The target is NADH dehydrogenase subunit C from Methanomassiliicoccales, or possibly one domain of it. The binding site combines an exposed strand, the face of a helix and nearby loops, and the binder is a 76-residue miniprotein.

Target sequence: MSIHANDGAIEKIAERQSLENVRLATIITVDKGDGNLELIYVLDVNGALTSINCEFPQDQELASLSSVFAGAENMEREIIDLMGIRFEGIRGGLFLEPGSSIIAPLRKQPLGVK

Starting binder: GYKYINIPVNGYLWDKILKMKTKKEAKKYFDKNIEKYVKLQIKIAKKLGLITEEEKEEKIKESLELKKKMFKKLIN

In silico complex, binder last:
């Protein structure tokens, strides 16, 4: 069984959904500029916004929230394409043309460039 | 600032666009809805303290431009 930096966040979200009316509003990703990123899961719980955060090193693979919210998949694919991080079992390339030199355009420092 | 933050549009927007029969239908749906979704996501980011009120208009403009580029690539 794989361990991911965001396993705890996903567990909290799943537990909250089992007890309340929860909607996934968005997943915000922040490049902190020091080799770490932050995921912010923004939830609507009974009409009130709340968030669950996790920080992770840029080279770590994350678990997908799509087993809890199917709508998370295309948010995660957007994050893969724009921030250059990985979600287990989720393919990127949704917003990038094959052969494009554009990789992770929202990173503080472009990946793969000296 | 915005350049270090990805605030995705609603995942259902992209799901809906990918299921459209024609590029014309997809463009009509995108053009009708994208400003509303971007404004909502920027409002969320401001409420979370990730951007300031003063940054809001610039971030909306920048996000709209980015999402339009993403849309063009998606339907090509």
């Amino acid at each position: 069984m794989s361990i991911h930096a965001n396993d705890g966040a996903i567990e909290k979200i799943a537990e909250r959904q089992s007890l309340e009316n929860v909607r996934l509003a968005t997943i915000i990703t922040v490049d902190k500029g020091d080799g770490n990123l932050e995921l912010i899961y923004v939830l609507d719980v009974n009409g009130a916004l709340t968030s669950i955060n996790c920080e992770f090193p840029q080279d770590q693979e994350l678990a997908s929230l799509s087993s809890v919210f199917a709508g998370a998949e295309n948010m995660e694919r957007e994050i893969i394409d724009l921030m250059g991080i990985r979600f287990e079992g989720i393919r990127g390339g949704l917003f990038l043309e094959p052969g494009s030199s554009i990789i992770a355009p929202l990173r503080k420092q472009p990946l793969g460039v000296k | 600032g915005y350049k270090y933050i990805n605030i995705p549009v609603n995942g259902y927007l992209w799901d809906k666009i990918l299921k459209m029969k024609t590029k014309k239908e997809a463009k009509k749906y995108f053009d009708k809805n994208i400003e509303k979704y971007v404004k909502l996501q920027i409002k969320i980011a401001k409420k979370l303290g990730l951007i300031t009120e003063e940054e809001k208009e610039e971030k909306i403009k920048e996000s709209l431009e980015l999402k339009k580029k993403m849309f063009k690539k998606l339907i090509n």

At the outset, the binder's first strand pairs with target Thr29 and Asp31, while its first and third helices gather around target Glu78, Leu82 and Phe95. Every structure and outcome here is computed, and none is measured. Each design mutates the incumbent, the best binder so far. Mutated residues always belong to the binder, and the residues they touch belong to the target.

Problem: Pro8 packs against Ile27, Met75 and Glu78, and Met70 against Glu78, Leu82 and Phe95. How do p.Pro8Phe and p.Met70Phe affect affinity?

Solution: Predicted affinity falls sharply. Phe70 trades Glu78 for Leu96, while Phe8 only grazes Glu78 and loses proline's backbone hydrogen bond to Thr26. A ring may be too bulky at position 8.

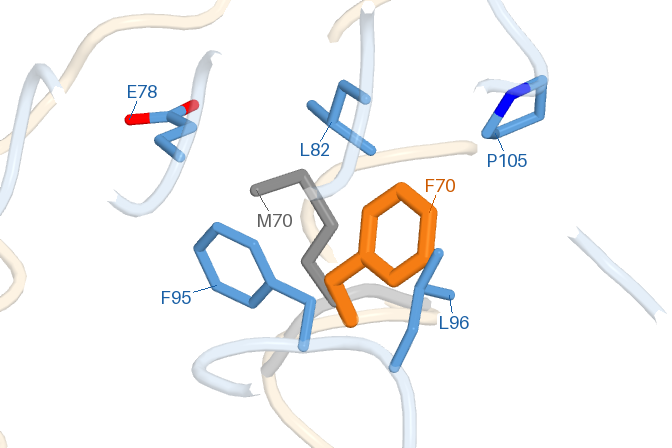
p.Met70Phe near target Glu78, Leu82, Phe95 and Leu96, with the old side chain gray, the new one orange and target residues blue. Each close-up shows one of several predicted models, with close polar atoms joined by dashes; the text goes by what most predictions agree on, which may be fewer bonds.

Problem: Asn6 pairs with the Thr29 backbone and packs against Leu82, Met83 and Leu106. Trp14 hydrogen-bonds to Glu78 and touches Phe95. Do p.Asn6Leu and p.Trp14Phe make a stronger, weaker or unchanged binder?

Solution: A weaker one, by prediction. Leu6 loses both pairing and packing. Phe14 keeps Phe95 but has no ring NH to offer Glu78. Either loss could be responsible.

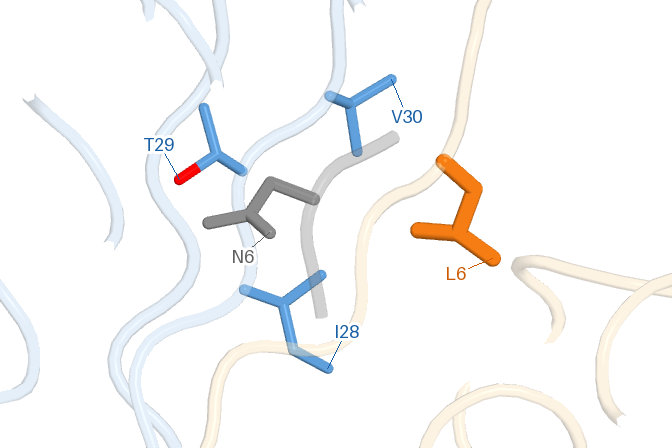
p.Asn6Leu near target Ile28, Thr29 and Val30, with the old binder overlaid on the new pose.

Problem: Ile7 rests on Ile28, and Gly11 skims Gly71, Asn74 and Met75. Do p.Ile7Tyr and p.Gly11Phe raise, lower or preserve binding?

Solution: They lower modelled binding. Tyr7 still meets Ile28 and Phe11 packs against Met75, so the contacts offer no clear explanation.

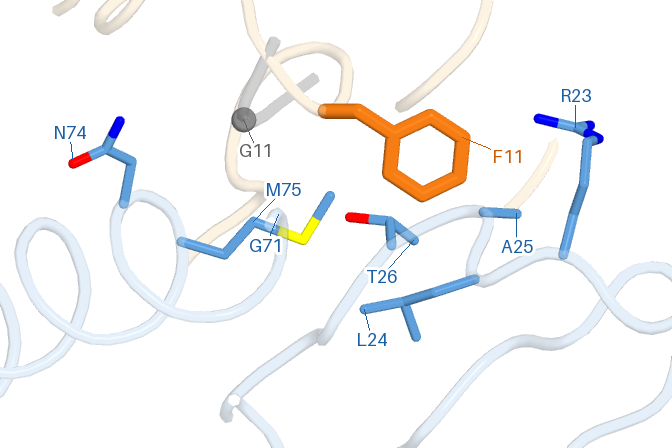
p.Gly11Phe near target Gly71, Asn74 and Met75.

Problem: Pro8 sits between the target's strand and helix, while Gln41 has no steady contact. What do p.Pro8Ser and p.Gln41Thr do to binding?

Solution: They enhance predicted binding, and this design becomes the incumbent. Ser8 keeps the Thr26 bond and adds hydrogen bonds to the backbones of Ile27 and Met75. Unlike proline, serine has both a backbone NH and a hydroxyl, which probably explains the gain. Thr41 makes no steady contact, though an indirect contribution is possible.

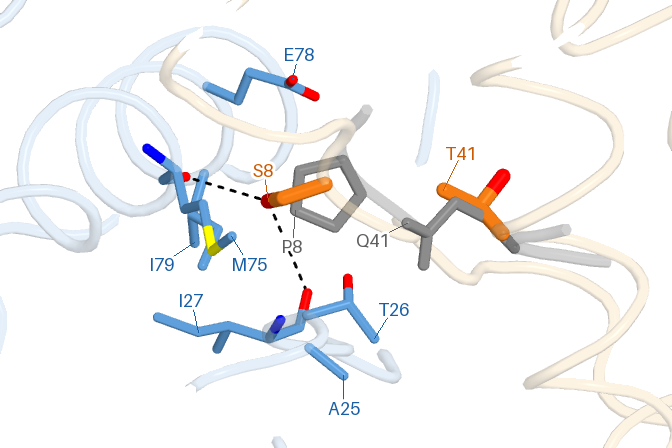
p.Pro8Ser and p.Gln41Thr, with target Thr26, Ile27, Met75 and Glu78.

Problem: Tyr2 has no steady contact, and Leu18 packs against Leu94. Would p.Tyr2Phe with p.Leu18Arg loosen the binder's grip?

Solution: No, the computed grip is about the same, and the incumbent stays. Phe2 finds no partner, and Arg18 leaves Leu94 and sits near the like-charged Arg77. The Leu94 contact may be dispensable here.

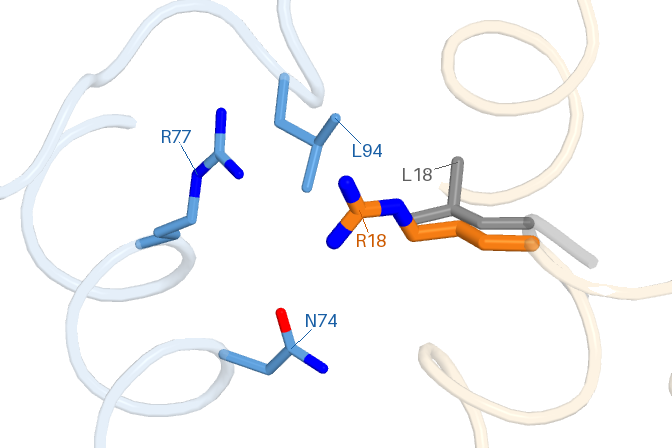
p.Leu18Arg near target Asn74, Arg77 and Leu94.

Problem: Ile7 covers Ile28, and Leu74 touches Leu94 and Phe95. Is p.Ile7Ser with p.Leu74Met a gain-of-affinity pair?

Solution: No, predicted affinity drops steeply. Ser7 swaps Ile28 for a hydrogen bond to Thr26, and Met74 keeps only Phe95. One polar bond seems poor payment for the lost nonpolar packing.

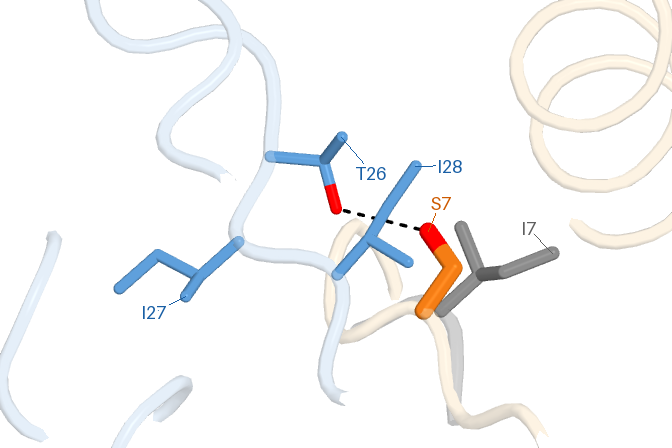
p.Ile7Ser near target Thr26, Ile27 and Ile28.

Problem: Asn6 pairs with Thr29 and touches Met83 and Leu106, next to Ile7 on Ile28. What is the effect of p.Asn6Met with p.Ile7Ser?

Solution: Predicted affinity decreases. Met6 keeps its contacts and adds Glu78, Ile79 and Leu82, but Ser7 again abandons Ile28. In both Ser7 designs, binder Ile5 loses target Val30 and binder Val9 loses target Glu78, suggesting that serine unsettles its neighbors.

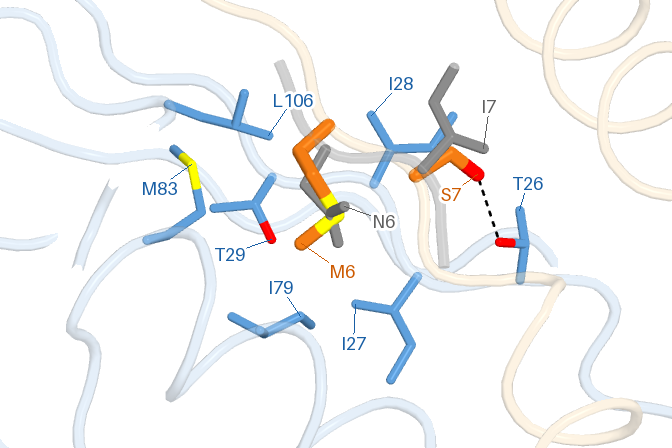
p.Asn6Met and p.Ile7Ser, with target Thr26, Ile28, Thr29, Ile79 and Met83.

Problem: Ile7 packs against Ile28, while Glu65 has no steady partner. Where do p.Ile7Leu and p.Glu65Lys belong: stronger, weaker or no change?

Solution: Stronger, as modelled, and both mutations join the incumbent. Leu7 still touches Ile28 and Lys65 still has no partner, so the contacts do not reveal why.

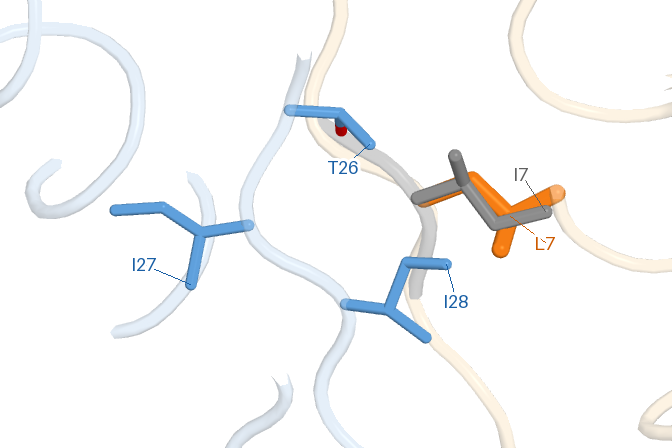
p.Ile7Leu near target Thr26, Ile27 and Ile28.

Problem: Asp15 now only brushes Asn74, and Lys73 lies against Phe95 and Leu96. Is binding raised, lowered or preserved by p.Asp15Asn and p.Lys73Arg?

Solution: It is roughly preserved in the prediction, so neither is kept. Asn15 remains marginal, and Arg73 holds Phe95 while exchanging Leu96 for Glu97. Both positions appear to tolerate similar side chains.

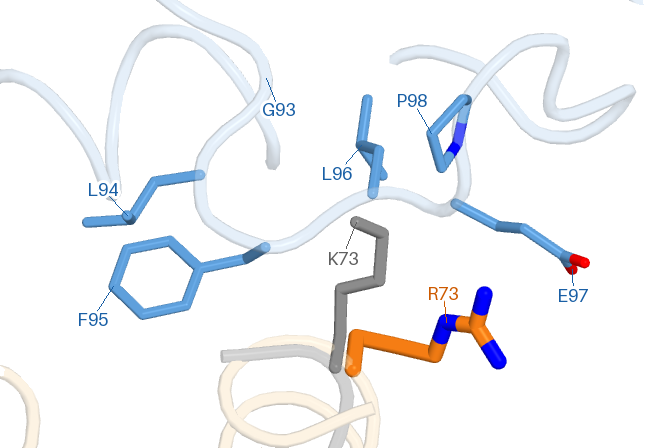
p.Lys73Arg near target Phe95, Leu96 and Glu97.

Problem: Leu66 packs against Leu82 and Leu106, and Lys67 forms a salt bridge with Glu78. What happens to binding with p.Leu66Phe and p.Lys67Asn?

Solution: Modelled binding is badly impaired. Phe66 only grazes Leu82, and the short, neutral Asn67 makes no steady contact. Packing and charge pairing vanish together, so both may contribute.

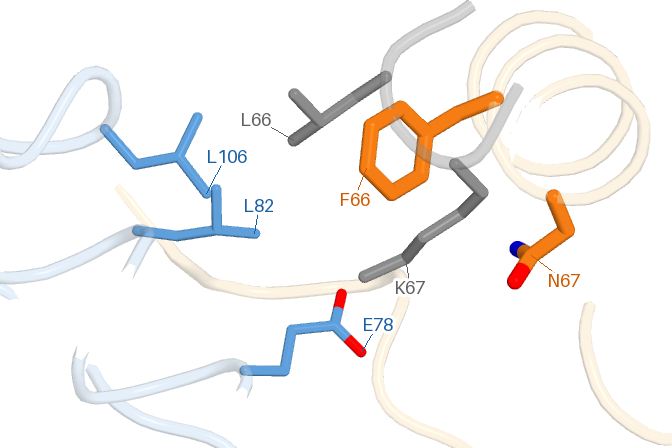
p.Leu66Phe and p.Lys67Asn, with target Glu78, Leu82 and Leu106.

Problem: Thr41 lightly touches Thr26, and Lys67 pairs with Glu78. Would a p.Thr41Gly, p.Lys67Met variant lose grip?

Solution: Yes, its predicted grip loosens greatly. Met67 has roughly lysine's length but no charge, and merely brushes Glu78 and Leu82. That points to the salt bridge, although Gly41 loses its contact and could also destabilize its helix.

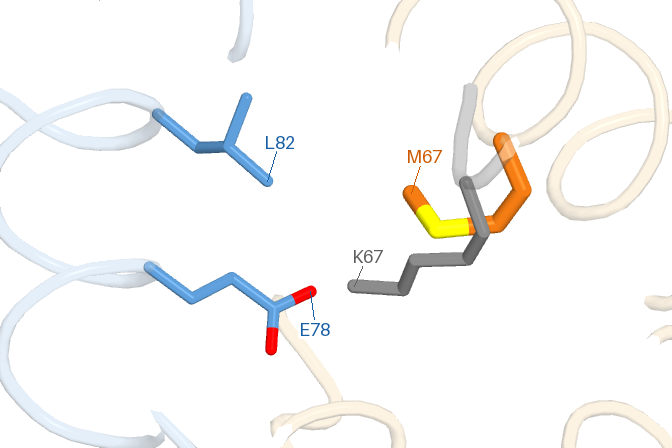
p.Lys67Met near target Glu78 and Leu82.

Problem: Tyr4 pairs with the Asp31 backbone and packs against Leu106, Arg107 and Lys108. The Val9 backbone hydrogen-bonds to Glu78. Do p.Tyr4Leu and p.Val9Lys gain affinity?

Solution: No, computed affinity is much reduced. Leu4 retains only Leu106, and Lys9 bonds to Thr26 instead of Glu78, with its charge near Arg23. Binder Ile5 loses its packing too, so the strand is probably less well seated.

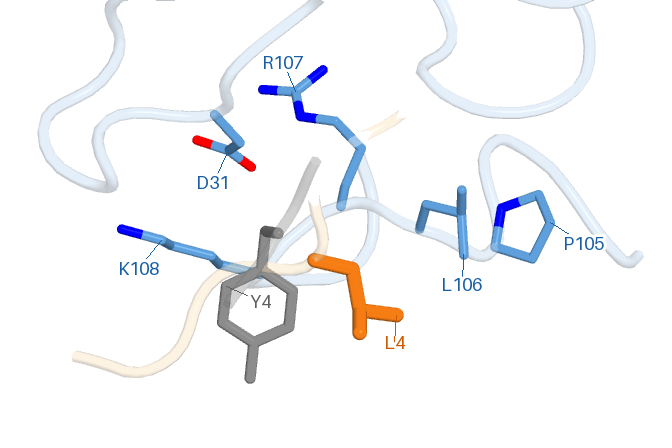
p.Tyr4Leu near target Asp31, Leu106, Arg107 and Lys108.

Problem: Leu7 rests on Ile28, and Lys67 bridges to Glu78. How does affinity respond to p.Leu7Pro and p.Lys67Arg?

Solution: Predicted affinity increases, making this the incumbent. Both contacts survive, and binder Asn6 gains a hydrogen bond to target Glu78. Proline may preorganize the strand, and arginine's broad charged group suits a carboxylate, but their contributions cannot be separated.

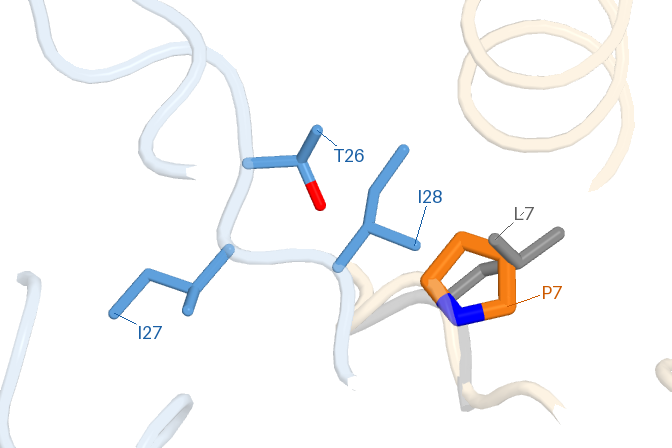
p.Leu7Pro near target Thr26, Ile27 and Ile28.

Problem: Ile5 touches Val30, while Trp14 packs against Asn74 and Phe95 and hydrogen-bonds to Glu78. Is the p.Ile5Met, p.Trp14Asp binder stronger, weaker or unchanged?

Solution: It is predicted to be far weaker. Met5 keeps Val30, but Asp14 contacts only Asn74. Replacing a large hydrogen-bond donor with a small acid near Glu78 is the likelier cause.

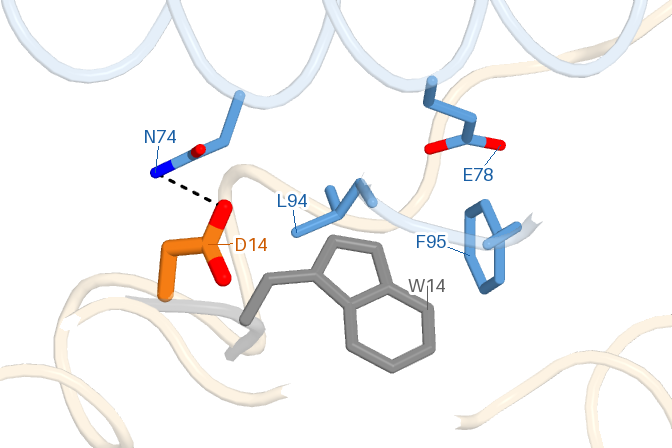
p.Trp14Asp near target Asn74, Glu78 and Phe95.

Problem: Lys3 has no steady contact, whereas Ser8 hydrogen-bonds to Thr26, Ile27 and Met75. Do p.Lys3His and p.Ser8Tyr raise, lower or preserve binding?

Solution: They lower predicted binding sharply. His3 makes only glancing contacts, and Tyr8 loses all of serine's hydrogen bonds. As with phenylalanine earlier, the ring probably does not fit.

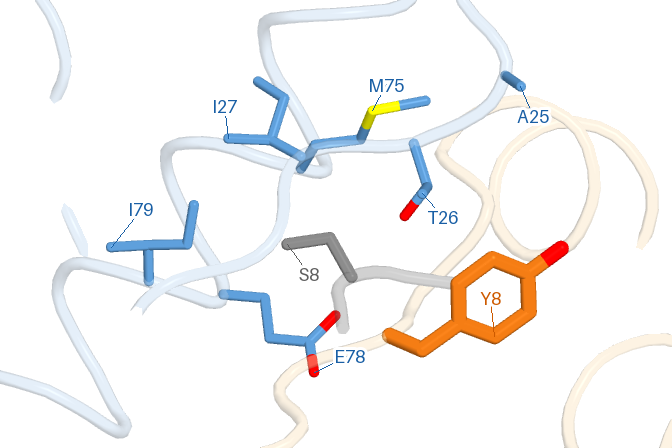
p.Ser8Tyr near target Thr26, Ile27, Met75 and Glu78.

Problem: Ile5 packs against Val30, and Arg67 forms the salt bridge to Glu78. What do p.Ile5Thr and p.Arg67Val do to binding?

Solution: They severely impair predicted binding, and the pose is too uncertain for contacts to be read. Valine cannot form a salt bridge, and threonine is less hydrophobic than isoleucine, so either might matter.

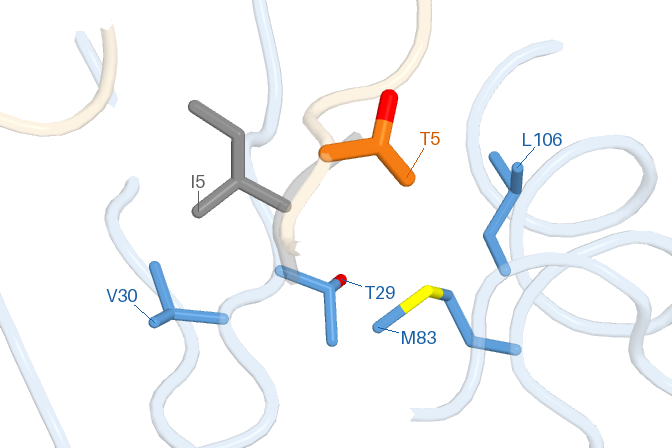
p.Ile5Thr near target Thr29, Val30, Met83 and Leu106, in an uncertain pose.

Problem: Ile44 packs against Thr26 and Val42, and Ala45 skims Ile28. Would p.Ile44Leu with p.Ala45Gly loosen the grip?

Solution: Yes, the modelled grip is far looser. Leu44 keeps only Val42, Gly45 loses contact, and binder Tyr4 comes away from target Asp31, Arg107 and Lys108. Altered packing or a more flexible helix may shift the binder.

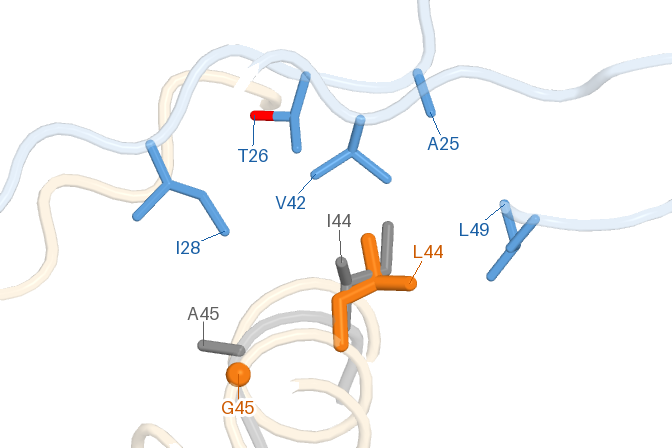
p.Ile44Leu and p.Ala45Gly, with target Thr26, Ile28 and Val42.

Problem: Asn6 hydrogen-bonds to Thr29 and Glu78 and touches Met83 and Leu106, while Ala45 skims Ile28. Are p.Asn6Trp and p.Ala45Trp a gain-of-affinity pair?

Solution: No, they greatly reduce predicted affinity. Trp6 adds packing against Leu82 but loses the Glu78 bond, and Trp45 gains nothing. Binder Pro7 also leaves target Ile28, which suggests crowding.

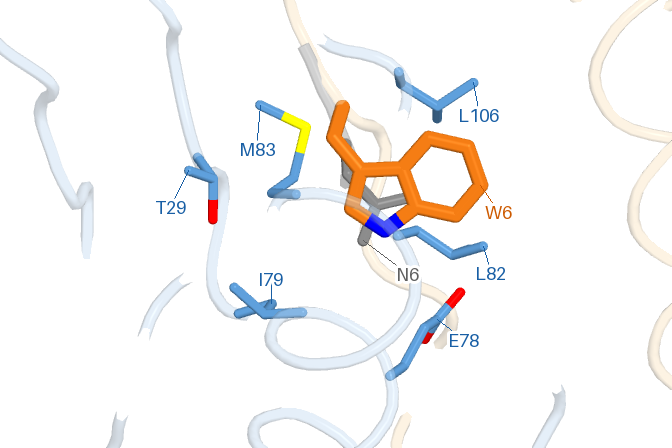
p.Asn6Trp near target Thr29, Glu78, Leu82, Met83 and Leu106.

The best design carries p.Ile7Pro, p.Pro8Ser, p.Gln41Thr, p.Glu65Lys and p.Lys67Arg relative to the start. It is predicted to bind far better, with a confidently modelled interface.

Final binder: GYKYINPSVNGYLWDKILKMKTKKEAKKYFDKNIEKYVKLTIKIAKKLGLITEEEKEEKIKESLKLRKKMFKKLIN

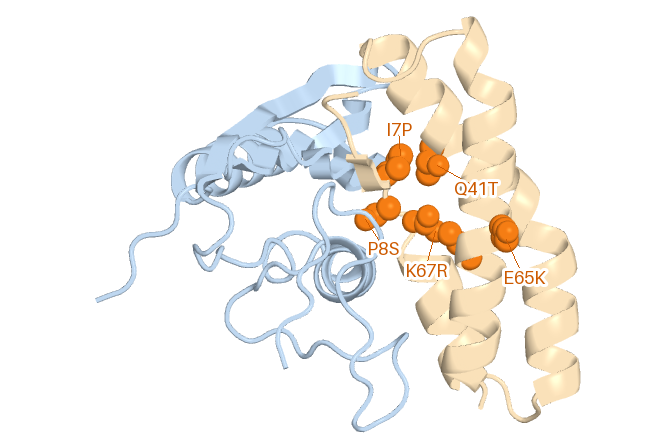
The final complex, with the target pale blue, the binder pale orange and side chains that differ from the start as orange spheres.

Because the mutations come in pairs, single-position lessons remain inferences. The predictions favor a binder strand paired with target Ile27, Thr29 and Asp31. Along it, they favor tyrosine at 4 against the target's Leu106–Lys108 loop, a hydrophobic residue at 5, asparagine at 6, proline or leucine at 7 on target Ile28, and a small, hydrogen-bonding serine at 8.

Target Glu78 is the polar hub, best served in these models by a positive charge at binder position 67 and hydrogen bonds from Asn6, the Val9 backbone and Trp14. Around it, binder Leu66, Met70 and Leu74 cover target Leu82, Leu94 and Phe95, while binder Ile44 and Leu50 pack against the target's strands. The predictions argue against rings at 8, large hydrophobic residues at 6, serine at 7, replacing Trp14, glycine at 41 or 45, and any neutral residue at 67.